Nanobody variants against ribosome-binding factor A

A loop phenylalanine, with an acidic helix residue and a threonine-bearing strand nearby, marks the site on bacterial ribosome-binding factor A that this nanobody is modelled to cover. All structures and binding effects described here come from computation, not experiment.

Target sequence: MESIRQRKIADQIKKLVSLIVDQKIKDPNKGFITVTHVKMSGDLRIASIYFSVLGDKEQAQKSLQVLNRAKNFIRSEMAPHLKLRFIPELRFFIDDTLEYANHIEQLLAKIKKQENEK

Starting nanobody: QVQLVESGGGLVQAGGSLRLSCAASGSTSGIDSMGWYRQAPGKQRELVAAINIRGRTYYGDFVKGRFTISRGNAKNTVYLQMNSLSVEDTAVYYCAANVFIASGRLFKYWGQGTQVTVSS

Predicted structure:
Amino acid sequence: MESIRQRKIADQIKKLVSLIVDQKIKDPNKGFITVTHVKMSGDLRIASIYFSVLGDKEQAQKSLQVLNRAKNFIRSEMAPHLKLRFIPELRFFIDDTLEYANHIEQLLAKIKKQENEK
Amino acid sequence: QVQLVESGGGLVQAGGSLRLSCAASGSTSGIDSMGWYRQAPGKQRELVAAINIRGRTYYGDFVKGRFTISRGNAKNTVYLQMNSLSVEDTAVYYCAANVFIASGRLFKYWGQGTQVTVSS
């Protein structure tokens, strides 16, 4: 479904947006954002940017608001580094992360305790 | 597949310092960021500090310049230097890591916690 060109551009945008968000957005509500993946539309006019936040759901919503308010700034900062006829519109989505590791870590700690007590 | 082991907690007098360490083991190649949370009795877990693969750091508002997060050579170890400690800093401190797994998804891993107690 995804073309080689779409994948290459998505990877470029992931790297650019990650740097711009980390280094050039100074909003105190930004939080700690990790861009997880980018999906390009077939015509390359829309970039869907998925991200996770180190924090709770309230922080994730604040981070989303920061990114949406900064859309045009982010587009402007990444434009010189893209060789596209149209700089894509940006859409930001929270990428939900499963809390799988909390359960597994508790089980592993219990197992380690039992092994150490022998 | 990632295990986080904290060390360096203990009892310290107000105004004192502690240095926490967290070492990650296992499938560590996908580690994107590491950080510290804390939880005091009856309170929600809150972000203390985090550092990403590019070296960008973030601190909770309550830190007020007193703590410094840093990352070791192999990027599998993080440190939290805690200065000017007060009674309000008493909590269990947990190491956390965001790790990309083979599917490309981001999973959050937690350590068992280390107790920090600040006496007046």
């Amino acid at each position: 479904m995804e073309s080689i060109r779409q994948r290459k551009i998505a990877d470029q945008i992931k790297k650019l947006v990650s740097l711009i968000v980390d280094q050039k957005i100074k909003d105190p509500n930004k939080g700690f954002i990790t861009v997880t993946h980018v999906k390009m539309s077939g015509d390359l006019r829309i970039a869907s940017i998925y991200f996770s936040v180190l924090g709770d759901k309230e922080q994730a919503q604040k981070s989303l608001q920061v990114l949406n308010r900064a859309k045009n700034f982010i587009r402007s900062e990444m434009a010189p580094h893209l060789k596209l006829r149209f700089i894509p519109e940006l859409r930001f989505f929270i990428d939900d992360t499963l809390e799988y590791a909390n359960h597994i870590e508790q089980l592993l700690a219990k197992i380690k305790k039992q092994e150490n007590e022998k | 597949q990632v295990q986080l082991v904290e060390s360096g907690g203990g009892l310290v007098q107000a105004g004192g310092s502690l240095r926490l360490s967290c070492a990650a083991s296992g499938s560590t190649s996908g580690i994107d960021s590491m950080g510290w949370y804390r939880q005091a009795p009856g309170k929600q877990r809150e972000l203390v500090a985090a550092i990403n693969i590019r070296g960008r750091t973030y601190y909770g508002d309550f830190v007020k310049g007193r703590f410094t997060i840093s990352r070791g050579n192999a990027k599998n170890t993080v440190y939290l230097q805690m200065n000017s400690l007060s009674v309000e800093d008493t909590a269990v401190y947990y190491c956390a890591a965001n790790v990309f797994i083979a599917s490309g998804r981001l999973f959050k891993y937690w350590g068992q916690g280390t107790q920090v107690t600040v006496s007046s």

Numbering is sequential along each chain, not by an antibody scheme, and residues are the nanobody's unless marked as the target's. Each mutant is made from and compared with the reference, the best design so far.

The first mutant pairs Ser33Met with Asn98Asp. Ser33 in CDR1 rests against target Phe32, and Asn98 in CDR3 grazes target Thr34 and Leu54. The pair is predicted to destabilize the complex. No reliable binding mode emerges, so crowding by methionine and an unfavorable new charge are only possible causes.

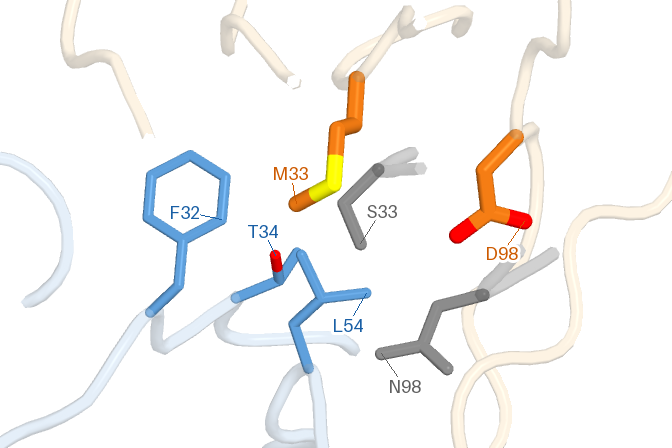
Ser33Met and Asn98Asp beside target Phe32, Thr34 and Leu54, with old side chains gray, new ones orange and target residues blue. Each close-up shows one of several predicted models, with close polar atoms joined by dashes; the text counts only contacts that most of the models share.

In CDR2, Arg54Met replaces a salt-bridge partner of target Asp22, and Tyr58Met a ring lying on target Gly31 and Phe32. Predicted stability is about the same, and the reference stays. Met58 keeps the packing while Met54 makes no lasting contact, which suggests that this salt bridge is dispensable.

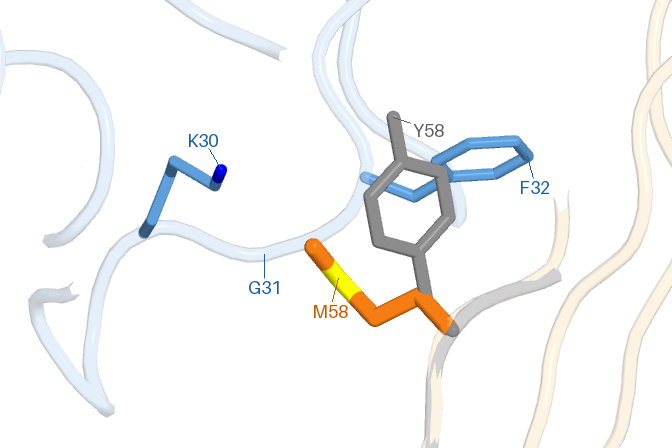
Tyr58Met near target Lys30, Gly31 and Phe32, with the old binder overlaid on the new pose.

Ala50Ser and Tyr58Phe alter CDR2 residues that both touch target Phe32. Together they are predicted to destabilize the complex. The mutant cannot be placed with confidence; a hydroxyl may be unwelcome at position 50, or missed at 58.

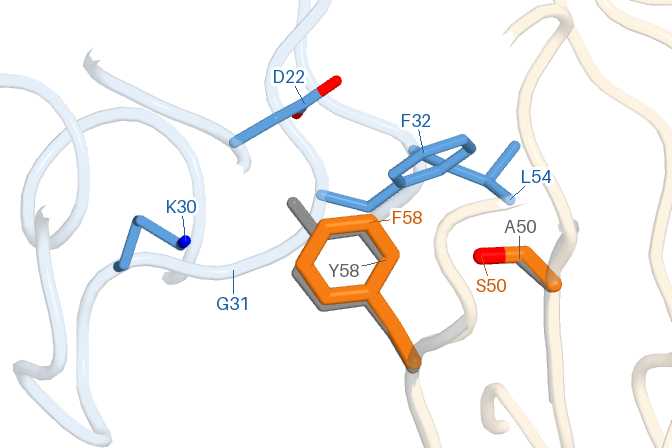
Tyr58Phe and Ala50Ser overlaid on the earlier pose, with target Asp22, Lys30, Gly31, Phe32 and Leu54.

Arg54Pro and Tyr58Trp revisit the salt bridge to target Asp22 and the ring on target Gly31 and Phe32. The prediction is a less stable complex, with no dependable pose. Since methionines are tolerated here, proline's backbone constraint or tryptophan's bulk is a likelier cause than the loss of the original side chains.

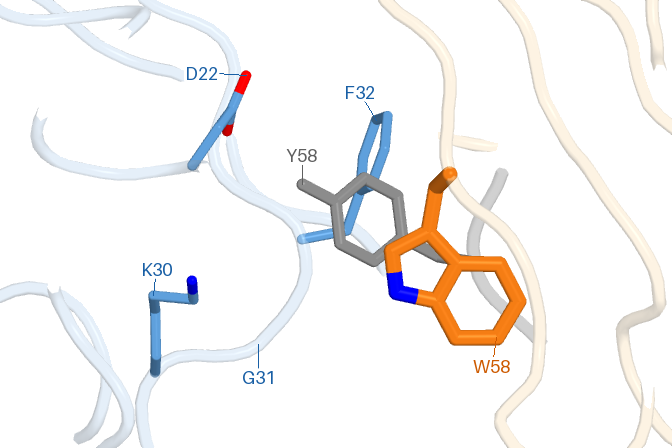
Tyr58Trp beside target Asp22, Lys30, Gly31 and Phe32.

The next mutant combines Arg56Phe in CDR2 with Ile101Asp and Phe107Leu in CDR3. Arg56 touches target Asp22 and hydrogen-bonds to its backbone, but lies near target Lys26 and Lys30. Ile101 has no steady partner, and Phe107 contacts target Leu98. The set is predicted to stabilize the complex and becomes the reference. Phe56 lies against target Asp22 and Gln23, Leu107 still meets target Leu98, and Asp101 remains free. Relief of repulsion from the lysines is plausible, though no mutation is tested alone.

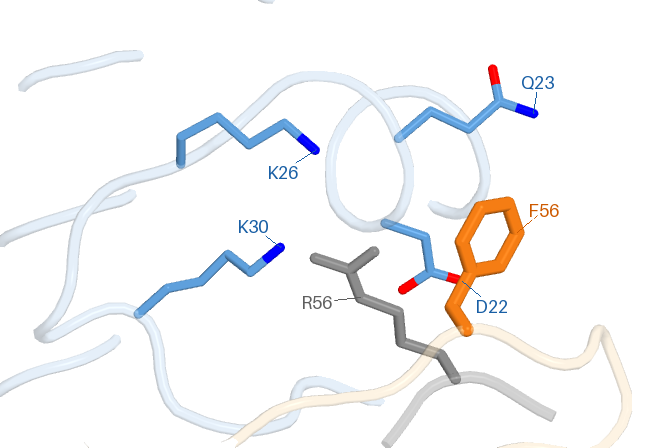
Arg56Phe among target Asp22, Gln23, Lys26 and Lys30.

Asn52Arg comes with Leu106Ile. Asn52 in CDR2 hydrogen-bonds to target Asp22 and touches target Phe32, while Leu106 in CDR3 covers target Thr34 and Thr36. The modelled complex is more stable, and both mutations are carried forward. Arg52 takes over the salt bridge to target Asp22 from Arg54, lies along target Phe32, and hydrogen-bonds to the target's Ile33 backbone and Thr34. Ile106 meets target Ser52, and Phe56 now reaches target Phe32. Arginine's length and charge probably let it link helix, loop and strand.

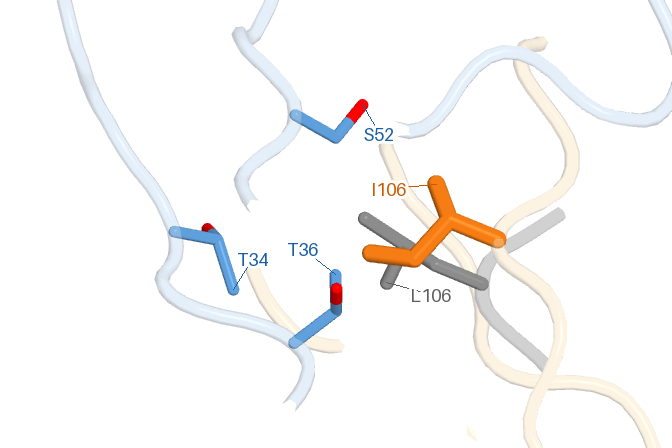
Leu106Ile with target Thr34, Thr36 and Ser52.

Met34Ile changes a CDR1 residue that skims target Leu54; Asn98Arg changes one that now presses on that leucine and hydrogen-bonds to the backbone of target Val53. This mutant is predicted to destabilize the complex. Arg98 bonds to target Ser52 and the nanobody shifts. Leu47 and Tyr58 gain contacts, but framework Tyr37 loses its hold on target Leu54 and Gly55, which may outweigh them.

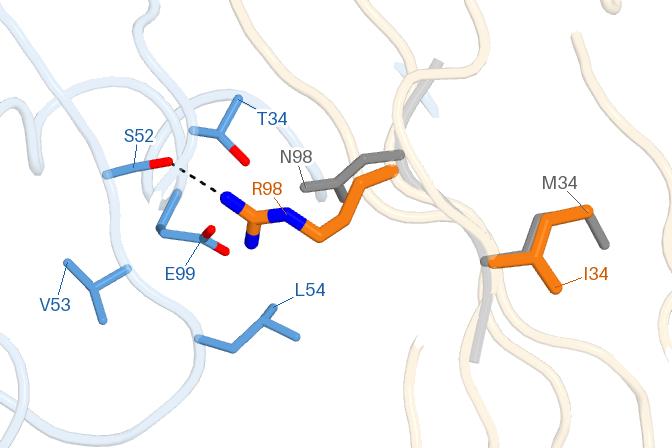
Asn98Arg and Met34Ile near target Ser52, Val53 and Leu54, with the old binder overlaid on the new pose.

Asp32Glu lengthens a CDR1 residue hydrogen-bonded to target Thr34, and Phe100Tyr adds a hydroxyl to a CDR3 ring that brushes target Thr34 and Thr36. Stabilization is predicted, making this the reference. Glu32 keeps the bond and packing at target Thr34, and Tyr100 remains marginal, so the contacts do not explain the gain.

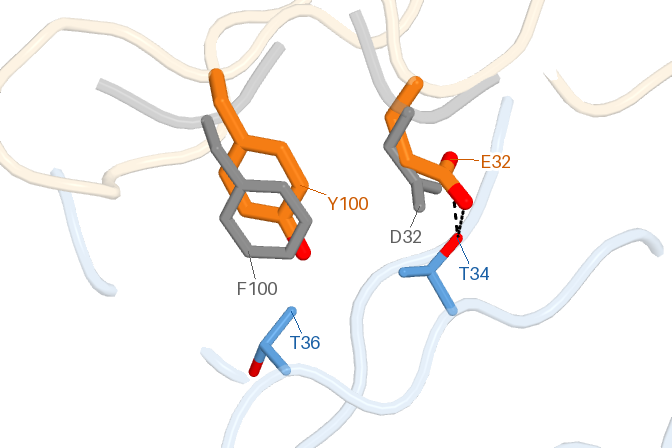
Asp32Glu and Phe100Tyr beside target Thr34 and Thr36.

Ser33Ala and Arg52Asn affect neighbors of target Phe32, the arginine also engaging target Asp22, Ile33 and Thr34. They are predicted to destabilize the complex. Both new residues still touch the ring, but the polar links from position 52 vanish. Arg54 regains its salt bridge, apparently without making up for them.

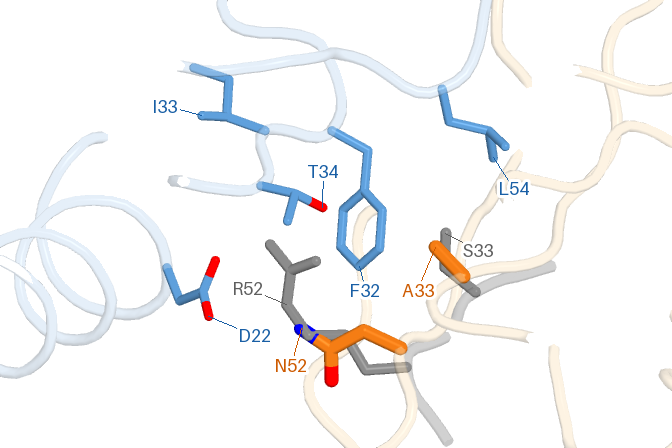
Arg52Asn and Ser33Ala with target Asp22, Phe32, Ile33, Thr34 and Leu54.

Ala50Pro and Tyr100Pro put prolines where alanine meets target Phe32 and tyrosine grazes target Thr34. A large destabilization is predicted. Pro50 still touches target Phe32, but Phe56 no longer does, and Pro100 has no steady contact. These modest changes hardly account for the result; backbone strain may.

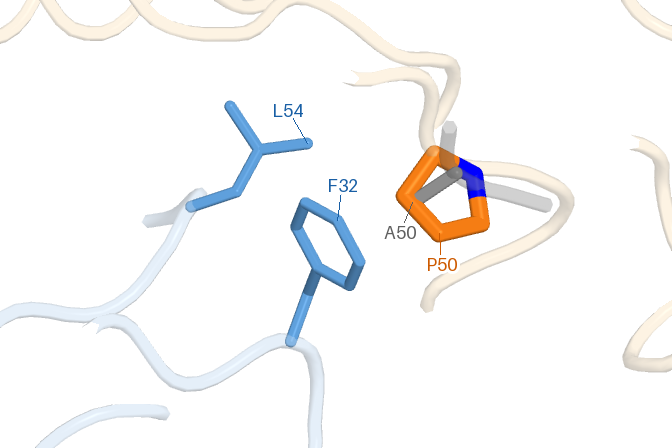
Ala50Pro beside target Phe32 and Leu54.

Glu32Gln neutralizes a hydrogen-bond partner of target Thr34, and Ala97Phe enlarges a CDR3 residue at the fringe of target Leu54. Computed stability is essentially unchanged, and neither is kept. Gln32 still touches target Thr34 but bonds to target Ser52, Lys108 trades that serine for the backbone of target Gly55, and Trp110 reaches target Asp56. Phe97 stays peripheral, and the exchanges seem to cancel.

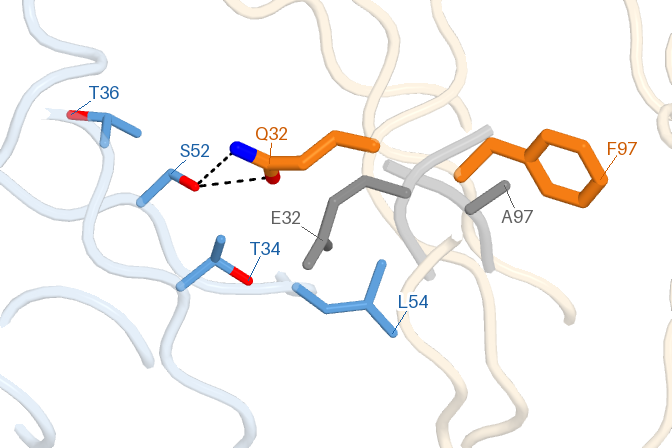
Glu32Gln and Ala97Phe with target Thr34, Thr36, Ser52 and Leu54.

In CDR1, Ser33Phe and Gly35Ile replace a contact with target Phe32 and a faint one with target Leu54. The pair is predicted to destabilize the complex severely. No trustworthy pose results, perhaps because one or both positions lack room for bulk.

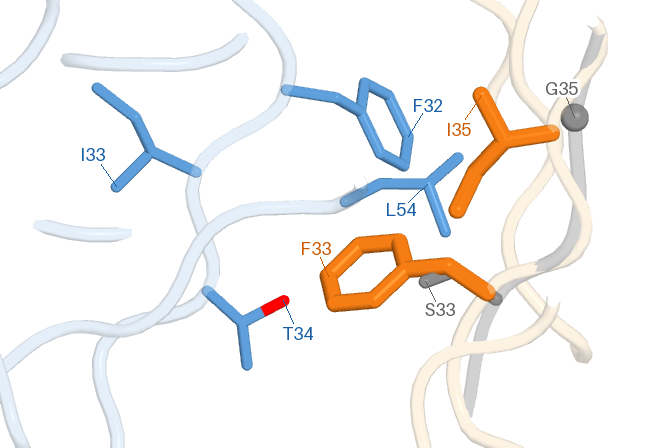
Ser33Phe and Gly35Ile overlaid on the earlier pose, with target Phe32, Ile33, Thr34 and Leu54.

Arg52Ala, Tyr58Asp and Ile106Leu are made together. Arg52 spans target Asp22 and Phe32 to Thr34, Tyr58 touches target Phe32, and Ile106 now sits on target Thr34 and Thr36. The complex is predicted to be far less stable. The nanobody adopts a different pose, with Ala52 unengaged, Asp58 on target His81, and Leu106 on target Arg75 and Ile87. Stripping arginine and tyrosine from around target Phe32 probably releases the original site.

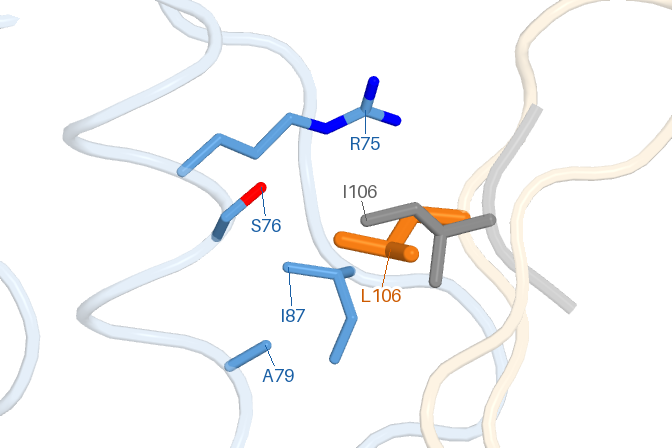
Ile106Leu near target Arg75, Ser76, Ala79 and Ile87, with the old binder overlaid on the new pose.

Ile106Leu is next paired with Lys108Asn. Ile106 covers target Thr34 and Thr36, and Lys108 in CDR3 hydrogen-bonds to the target's Ser52 and Val53 backbone. This pair is predicted to stabilize the complex and is adopted. Leu106 covers the same threonines, while Asn108 rests on target Gly55 and bonds to its backbone. Asn98 adds a bond to the backbone of target Leu54, and Trp110 meets target Asp56. A closer fit along this loop may underlie the gain.

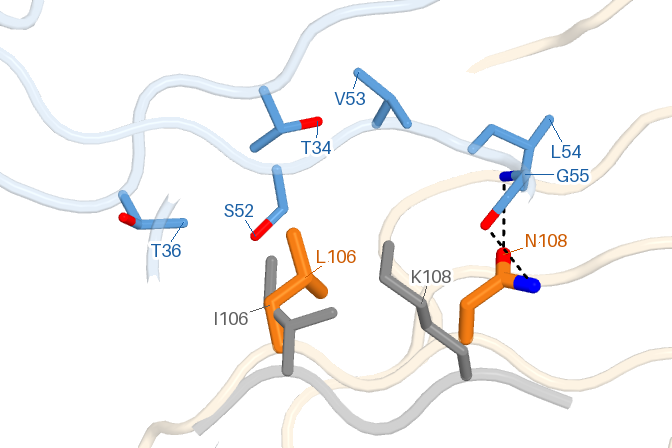
Lys108Asn and Ile106Leu with target Thr34, Thr36 and Ser52 to Gly55.

Ser33Leu, Ala50Trp and Arg52Asn all replace residues around target Phe32, including the salt-bridge partner of target Asp22. Strong destabilization is predicted, and the binding mode is uncertain. Crowding of the ring may compound the loss of arginine's polar links.

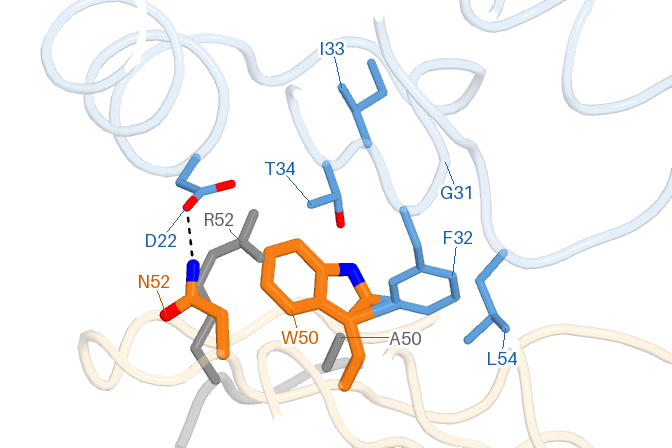
Arg52Asn and Ala50Trp with target Asp22, Gly31 to Thr34, and Leu54.

Arg52Thr, Tyr100Asn and Asn108Thr change, respectively, the link from target Asp22 to the strand, a light touch on target Thr34, and a bond to target Gly55. They are predicted to destabilize the complex greatly. Without a credible pose the cause is unclear, though threonine is presumably too short to stand in for arginine.

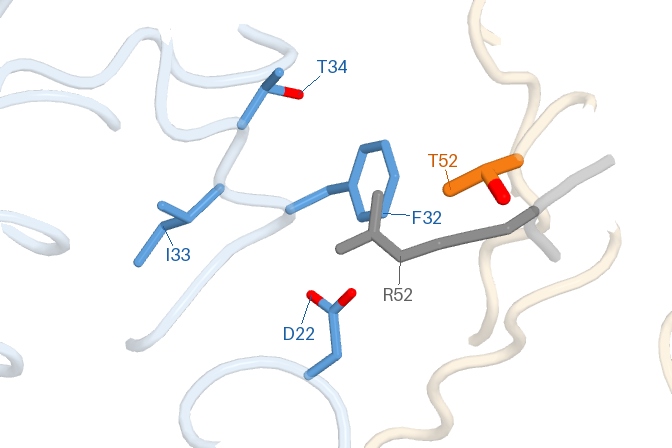
Arg52Thr beside target Asp22, Phe32, Ile33 and Thr34.

Ala50Thr and Arg52Leu alter the packing on target Phe32 and the side chain bonded to target Asp22, Ile33 and Thr34. The computed complex is much less stable and has no well-defined arrangement. Leucine cannot supply arginine's polar bonds, and a branched threonine may fit poorly at position 50.

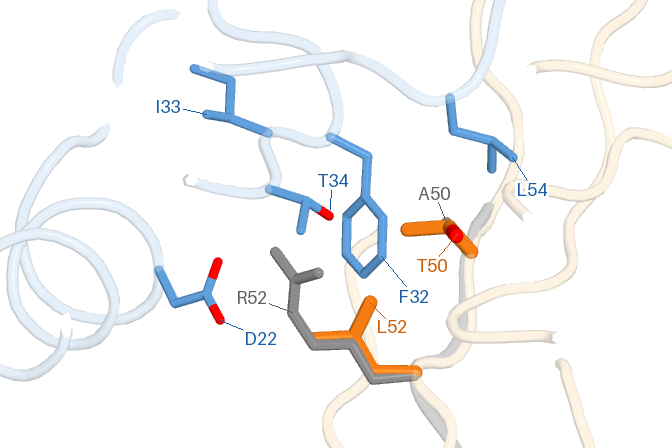
Arg52Leu and Ala50Thr overlaid on the earlier pose, with target Asp22, Phe32, Ile33, Thr34 and Leu54.

The best design overall carries Asp32Glu, Asn52Arg, Arg56Phe, Phe100Tyr, Ile101Asp, Phe107Leu and Lys108Asn, with position 106 back at leucine. Its interface is modelled with confidence, and its complex is predicted to be far more stable than the starting one.

Final nanobody: QVQLVESGGGLVQAGGSLRLSCAASGSTSGIESMGWYRQAPGKQRELVAAIRIRGFTYYGDFVKGRFTISRGNAKNTVYLQMNSLSVEDTAVYYCAANVYDASGRLLNYWGQGTQVTVSS

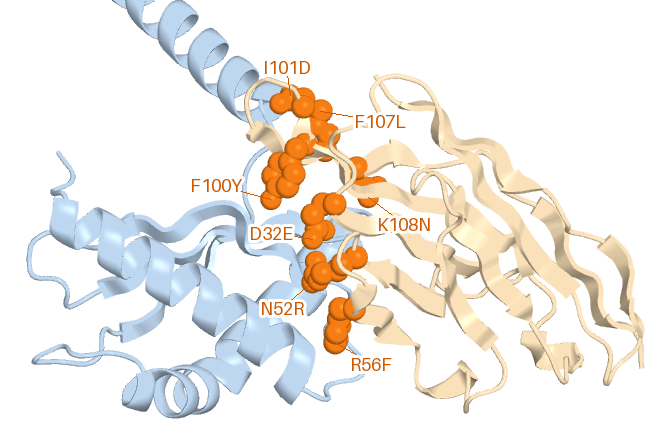
The final complex, with the target pale blue, the nanobody pale orange and side chains that differ from the start as orange spheres.

The predictions favor a binder that surrounds target Phe32 with small residues at 33 and 50, phenylalanine at 56, and tyrosine at 58, where methionine also seems tolerated. Above all they favor arginine at 52, reaching from target Asp22 to target Ile33 and Thr34; every mutant that removes it fares worse, although each also carries other mutations. Along the target's threonines, they accept glutamate or glutamine at 32 and leucine or isoleucine at 106. At target Val53 to Gly55, they prefer neutral side chains that both pack and hydrogen-bond to backbone, as Tyr37, Asn98 and Asn108 do. With the caution that no mutation is isolated, they argue against bulk at 33, 35 and 50, charge at 98, positive charge at 56 near the target's lysines, and proline in the binding loops.